Reading a nanobody interface with a bacterial helix-turn-helix protein

The binder covers a mostly helical surface of a DNA-binding HTH domain-containing protein from Enterobacteriaceae. This surface mixes leucines and tryptophan with charged glutamates and arginines. The binder is a nanobody of 114 residues, with three variable loops called CDR1, CDR2 and CDR3.

Target sequence: MLTQDLPSELFETTIPDSPTQMQPDSWATLLGQWADRALRSGHQNLLSEAQPEMERTLLTTALRHTQGHKQEAARLLGWGRNTLTRKLKELGME

Starting nanobody: QVQLVESGGGLVQVGGSLRLSCVVSGSTFDISGTGWYRQAPGKRREMVADINIFGVISYAGSVKGRFTISRDNAKKTSYLQMNNVKPEDTGVYYCRLTSSRDYWGQGTQVTVSS

Predicted complex (target, then binder):
């Protein structure tokens, strides 16, 4: 029973000398760190970079679970057959 | 603009180790995933290792357990640690950044001798 939403990390205080509690879940934290780094470097349109990478990550993971069966992997992602064909081409996974 | 400079290639004995480095100029590193590809003589370029923007690491089956990819965001550098190298690891190794455009380095030669 491990399916919890990300914990809310709203603010960091500068006053207590206690260690700041690090977030336990890595993927949302890693995405936030990436986004912060990109924004600090002056990048825009972050979703155009993040969305294809998210889809590749999910599709790759689903393919492992289905032992390479593409149509079943697509169903796990909520994609129909036409969407799968297009996405494989767009994501460079054909 | 964006330059990717690989270093660390060369001649290595079977069973030996090398560490490849790729220093990236510019802020494109900060929005990009990083990867290493290789091309052996007479073969197509193939993925060796990759870290995407979510921090997910992937390896080609032929190098898993022997190679380790990492990145240092402060130095804008990607690393490929190659351990227990084999003759089939011979080839030109290319650093890649994945973003809305693909960026490639010029490549560094790795030659595994018996």

Residues are numbered sequentially along each chain, not by an antibody scheme. Every structure and outcome here is computed, and none has been measured in a binding experiment. Each variant carries one or more replacements in the nanobody and is compared with the parent sequence, meaning the best design up to that point.

Asp102, in the binder's CDR3, has no steady contact with the target. What does D102L do?

Prediction: Affinity rises, and this variant becomes the parent sequence. Leu102 rests against target Leu91, and the nanobody shifts its pose. Binder Ser32 gains a hydrogen bond to target Glu49, while binder Ser27 loses hold of target His43. Exchanging a carboxylate for a hydrocarbon side chain probably lets CDR3 use a nonpolar spot on the target.

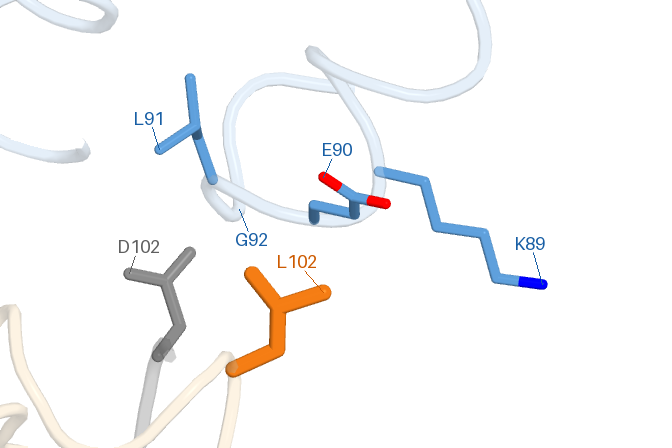
D102L near target Leu91 and Gly92, with the old binder laid onto the new pose, the old side chain gray, the new one orange and target residues blue. Only one of the repeated predictions is pictured each time, with dashes for its possible hydrogen bonds; the text goes by what most predictions agree on, which may be fewer bonds.

In CDR2, binder Ile53 lies against target Trp34 and Glu53, while Ser99 in CDR3 only grazes target Ser48 and Glu49. How do I53G and S99K fare together?

Prediction: The pair is expected to reduce affinity, and the model cannot place the nanobody reliably. Glycine removes the side chain that covers the tryptophan and lysine adds bulk and charge, so either could be responsible.

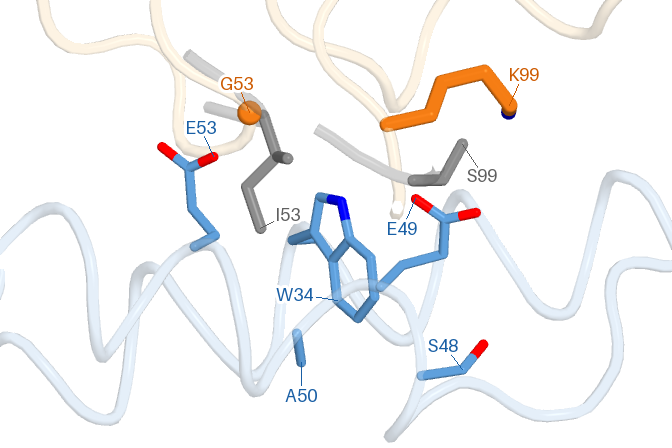
I53G and S99K with target Trp34, Ser48, Glu49 and Glu53.

Binder Phe54, also in CDR2, sits among target Leu30, Leu31 and Trp34. What follows from F54L?

Prediction: The replacement is predicted to be neutral, and Phe54 stays. Leu54 reaches the target leucines but not Trp34, and binder Ile53 picks up target Ala50. A smaller hydrophobic side chain appears to serve about equally well in this setting.

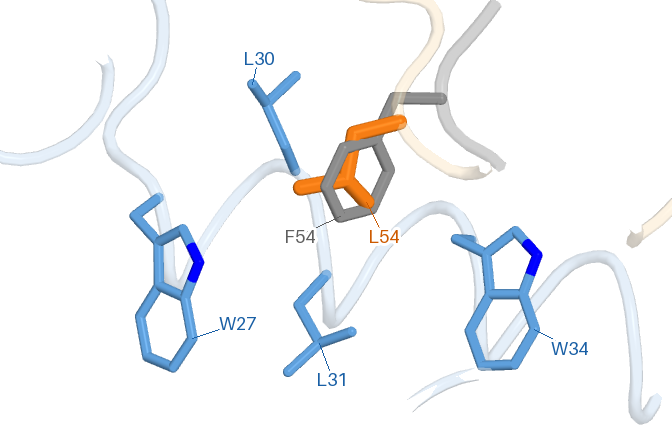
F54L beside target Leu30, Leu31 and Trp34.

Binder Ile53 contacts target Trp34 and Glu53, and binder Leu102 contacts target Leu91. What happens with I53N plus L102W?

Prediction: Predicted affinity falls sharply, with no dependable binding arrangement. Asparagine brings a polar amide to a nonpolar contact, and tryptophan is much larger than leucine. Both are plausible liabilities, but their effects cannot be separated.

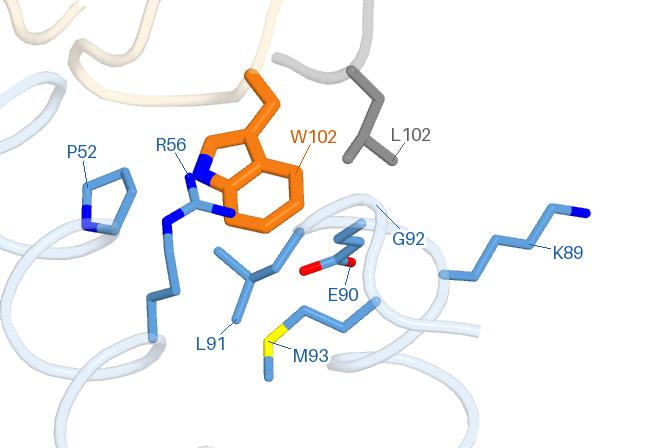
L102W, laid onto the earlier design's pose, near target Arg56, Leu91 and Gly92.

Ser32, in the binder's CDR1, hydrogen-bonds to target Glu49. What is the effect of S32N?

Prediction: It is predicted to be strongly deleterious, leaving the nanobody's position uncertain. Asparagine can also donate hydrogen bonds, so the difficulty may lie in its greater size or different geometry.

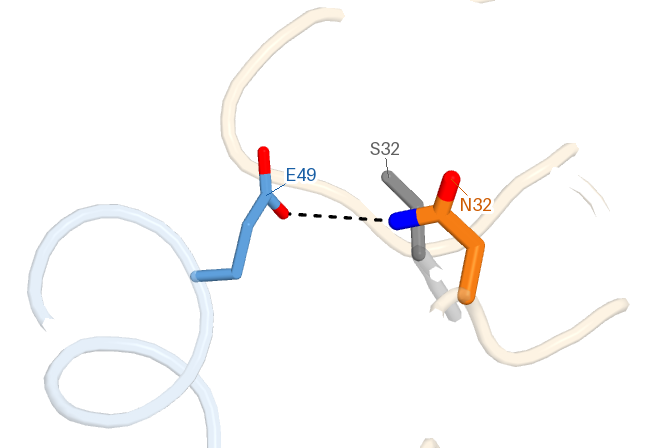
S32N next to target Glu49.

Binder Leu102 leans on target Leu91. How does L102R compare?

Prediction: Predicted binding is reduced, and no trustworthy pose emerges. Arginine puts a positive charge at a hydrophobic contact, in a region where the target has basic residues of its own, including Arg56. That mismatch is a likely cause.

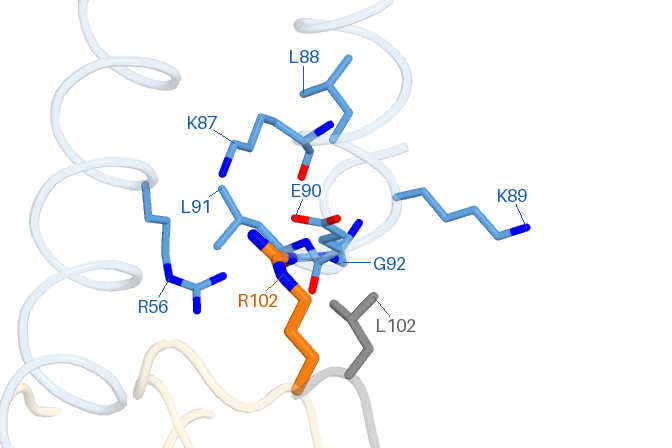
L102R, laid onto the earlier design's pose, near target Arg56, Lys87, Lys89 and Leu91.

Thr98, in the binder's CDR3, brushes target Glu49, Pro52, Glu53 and Arg56. What does T98S change?

Prediction: Predicted binding is essentially unchanged, so the parent sequence stands. Ser98 still touches the target only lightly. The backbone of binder Ser99 gains a hydrogen bond to target Arg56, while binder Asn52 loses its bond to target Glu53. These changes may roughly cancel.

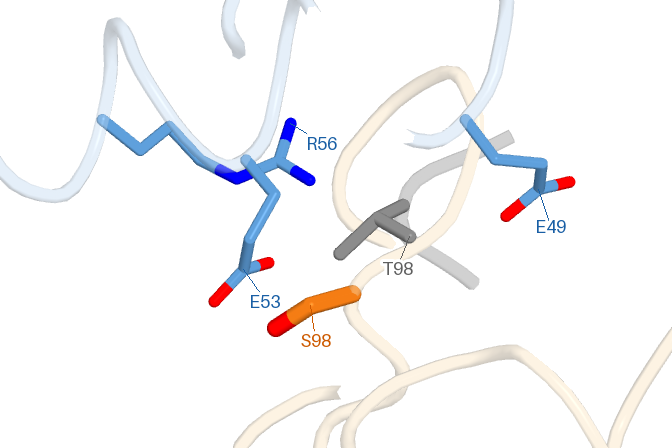
T98S with target Glu49, Glu53 and Arg56.

Binder Ile31, in CDR1, nestles among target Trp34, Ala38, His43 and Glu49, and its backbone hydrogen-bonds to Trp34. Binder Ser32 bonds to target Glu49, and binder Ser99 skims Ser48 and Glu49. What comes of combining I31A, S32N and S99A?

Prediction: The combination is expected to reduce affinity greatly, and the model settles on no clear complex. S32N has a similar effect alone, so this variant says little about either alanine.

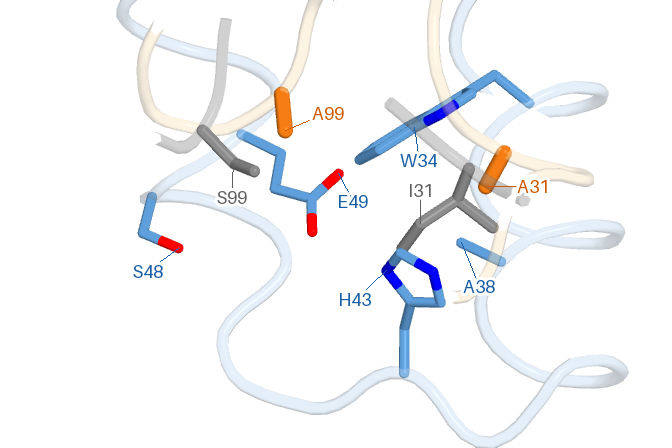
I31A and S99A with target Trp34, Ala38, His43, Ser48 and Glu49.

Binder Ile53 meets target Trp34 and Glu53, while binder Thr98 and Ser99 make only glancing contacts around target Glu49. What about I53F, T98S and S99G together?

Prediction: Predicted binding is improved, and all three replacements carry forward. The pose shifts, and Phe53 spans target Trp34, Ala50 and Glu53. Ser98 hydrogen-bonds to target Glu53, and the Gly99 backbone bonds to target Glu53 and Arg56. The backbone of binder Ser100 bonds to target Glu49, although binder Ser32 and Asn52 lose their hydrogen bonds.

The aromatic ring may cover more nonpolar surface, while the smaller CDR3 residues may let that loop draw closer. T98S is neutral alone in the same parent sequence, and no single replacement can take the credit.

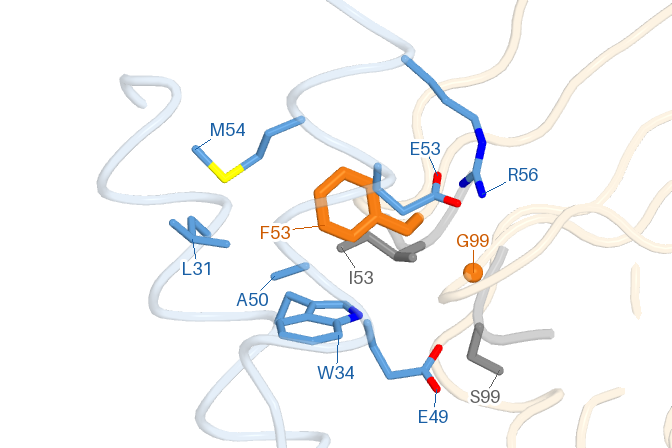
I53F and S99G with target Trp34, Ala50, Glu53 and Arg56.

The backbone of binder Gly99 bonds to target Glu53 and Arg56, and binder Leu102 now lies against target Arg56 and Gly92. How does G99S with L102F perform?

Prediction: A large drop in affinity is predicted, and the docking becomes unreliable. Both replacements add bulk to CDR3, which may crowd its fit against the target. Earlier parents accommodate Ser99, so serine cannot simply be assumed to be the cause.

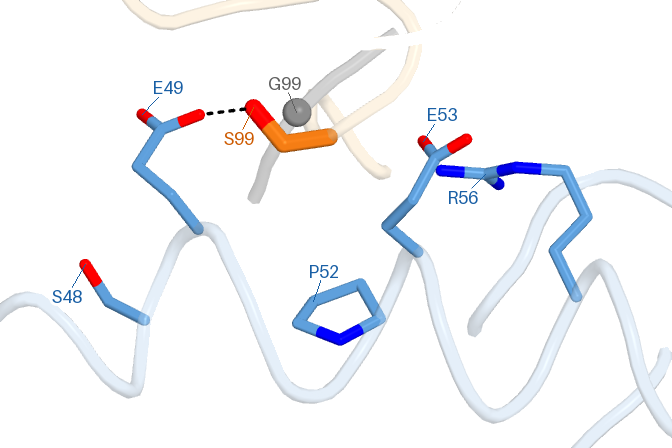
G99S near target Glu49, Glu53 and Arg56.

Binder Phe54 touches target Leu30, Leu31 and Trp34, and binder Leu102 touches target Arg56 and Gly92. What results from F54S and L102I?

Prediction: The pair is predicted to be deleterious. Ser54 keeps contact only with target Leu30, and Ile102 only with target Arg56. A small polar serine probably covers the hydrophobic patch poorly, though isoleucine's different branching could also contribute.

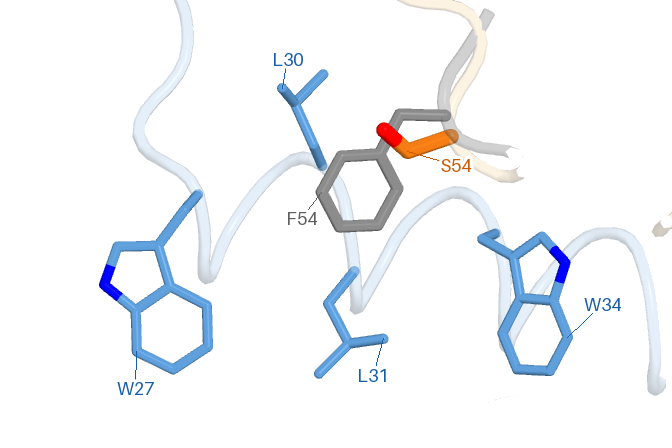
F54S beside target Leu30, Leu31 and Trp34.

Binder Ile31 fits against target Trp34, Ala38 and His43, with its backbone bonded to Trp34. What does I31T do?

Prediction: Predicted affinity falls. Thr31 keeps the same partners and the backbone bond, but binder Asp30 stops resting on target His43 and binder Ser100 loses its backbone bond to target Glu49. Threonine is smaller and more polar, so it may fill this largely nonpolar site less well.

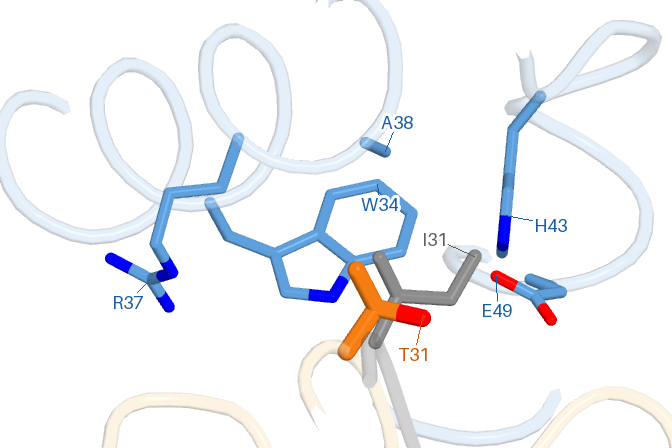
I31T among target Trp34, Ala38 and His43.

Binder Gly99 offers its backbone to target Glu53 and Arg56. What is the consequence of G99N?

Prediction: This replacement is expected to reduce affinity. Asn99 retains the backbone bond to target Arg56 but not to Glu53, and binder Ser100 no longer sits snugly against target Glu49. A side chain here may hinder the close approach that glycine allows.

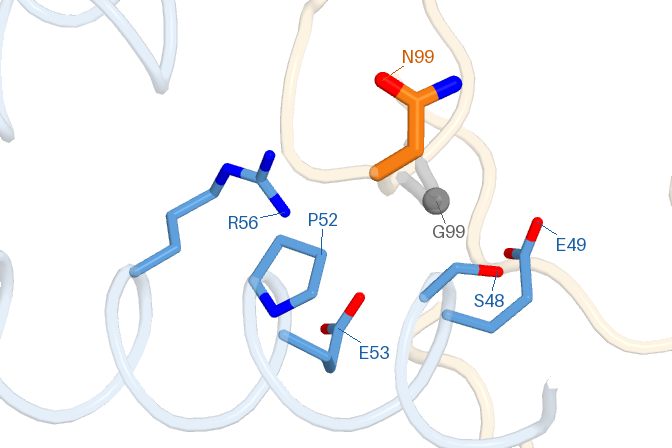
G99N with target Glu49, Glu53 and Arg56.

Neither Ser27 in the binder's CDR1 nor Val56 in its CDR2 touches the target consistently. What happens with S27N and V56L?

Prediction: The pair is predicted to be beneficial and joins the parent sequence. Asn27 just reaches target His43, Leu56 just reaches target Leu30, and binder Ile31 regains contact with target Glu49. Longer side chains may extend the rim of the interface, but these light contacts do not reveal which replacement matters.

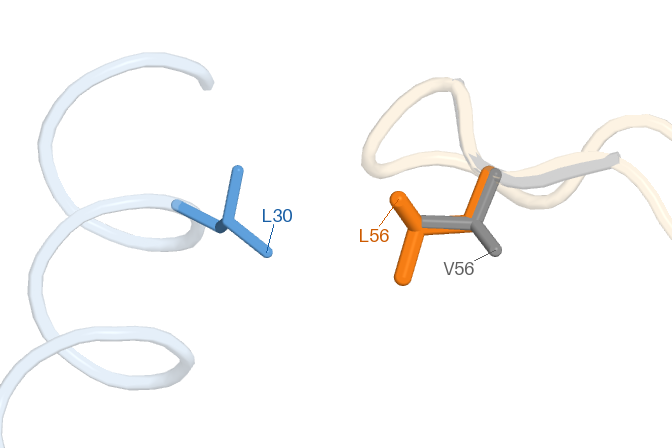
V56L near target Leu30.

Binder Ser98 hydrogen-bonds to target Glu53. How does S98R fare?

Prediction: Predicted binding is greatly reduced. Arg98 does form a salt bridge with target Glu53, but the pose shifts and binder Gly99 loses its backbone bond to that glutamate. The long side chain probably disturbs the seating of CDR3, a cost that pairing opposite charges does not repay.

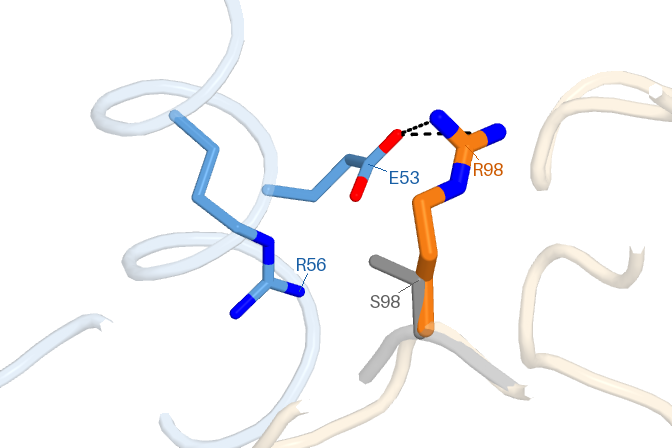
S98R with target Glu53 and Arg56.

With binder Ser98 still bonded to target Glu53, what does S98T do?

Prediction: Predicted affinity falls steeply. Thr98 keeps the hydrogen bond, and the contacts do not explain the loss. Threonine and serine are about equivalent in an earlier parent, so the extra methyl group may matter only in the pose adopted since then.

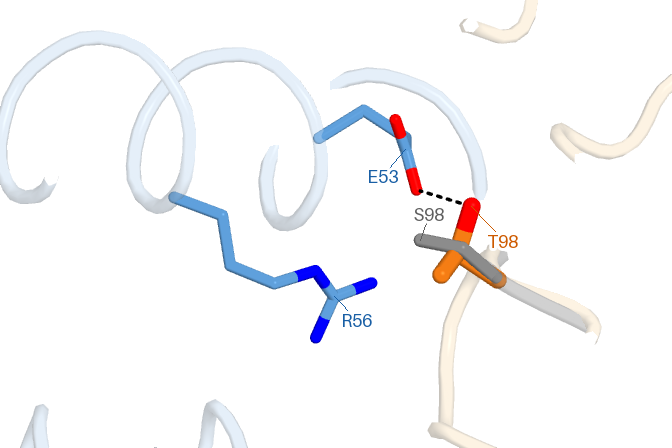
S98T with target Glu53 and Arg56.

Binder Leu102 rests on target Arg56 and Gly92. What follows from L102A?

Prediction: The replacement is predicted to be highly deleterious, and the nanobody has no well-defined placement. Alanine is nonpolar but short, which suggests that this position needs leucine's reach as well as its hydrophobicity.

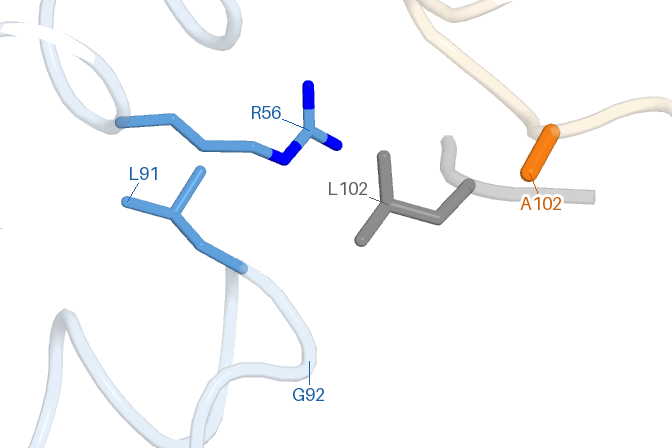
L102A near target Arg56, Leu91 and Gly92.

In the current parent sequence, binder Phe54 contacts target Leu30 and Leu31. What does F54L do in this setting?

Prediction: It is expected to enhance affinity and is kept. Leu54 touches target Trp34 as well as both leucines, although binder Gly99 loses its backbone bond to target Glu53. The same replacement is neutral earlier, so leucine may fit better with Phe53 and Leu56 as its neighbors, or in the altered pose.

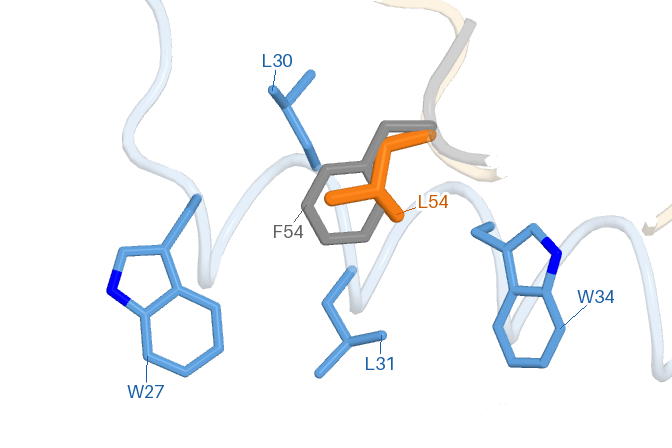
F54L beside target Leu30, Leu31 and Trp34.

This last variant is the best design overall. It carries S27N, I53F, F54L, V56L, T98S, S99G and D102L. Its predicted binding is far better than that of the starting nanobody, and its interface is modelled with confidence.

Final nanobody: QVQLVESGGGLVQVGGSLRLSCVVSGNTFDISGTGWYRQAPGKRREMVADINFLGLISYAGSVKGRFTISRDNAKKTSYLQMNNVKPEDTGVYYCRLSGSRLYWGQGTQVTVSS

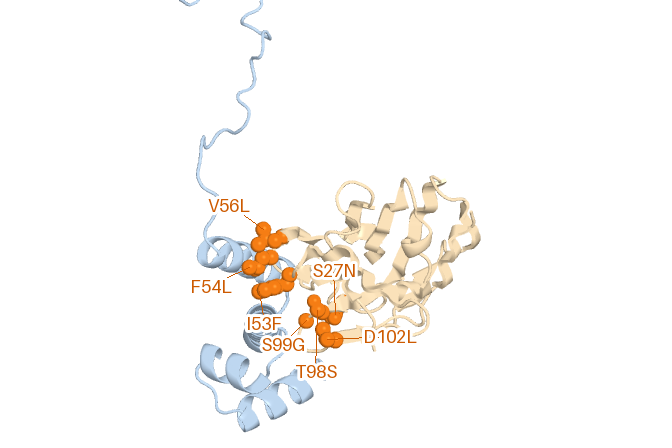
The whole final complex, with the target pale blue, the binder pale orange and side chains that differ from the start shown as orange spheres.

The predictions favor hydrophobic cover for the target's Leu30, Leu31, Trp34 and Ala50, supplied by binder Phe53, Leu54 and Leu56. In CDR1 they favor isoleucine at position 31, against target Trp34, Ala38 and His43, with binder Asp30 hydrogen-bonding to target Ser41 and His43.

Along the target's charged stretch, they favor small CDR3 residues and backbone hydrogen bonds. Binder Ser98 bonds to target Glu53, the Gly99 backbone to Arg56, and the Ser100 backbone to Glu49 and Arg56. At binder position 102, leucine is the preferred side chain, lying against target Arg56 and Gly92.

The predictions argue against enlarging binder positions 98 and 99 in the final pose, even to gain a salt bridge, and against Asn32, Thr31, or a charged or very short side chain at 102. Small or polar residues at 53 and 54 and aromatic ones at 102 also look unfavorable, though they appear only alongside other replacements.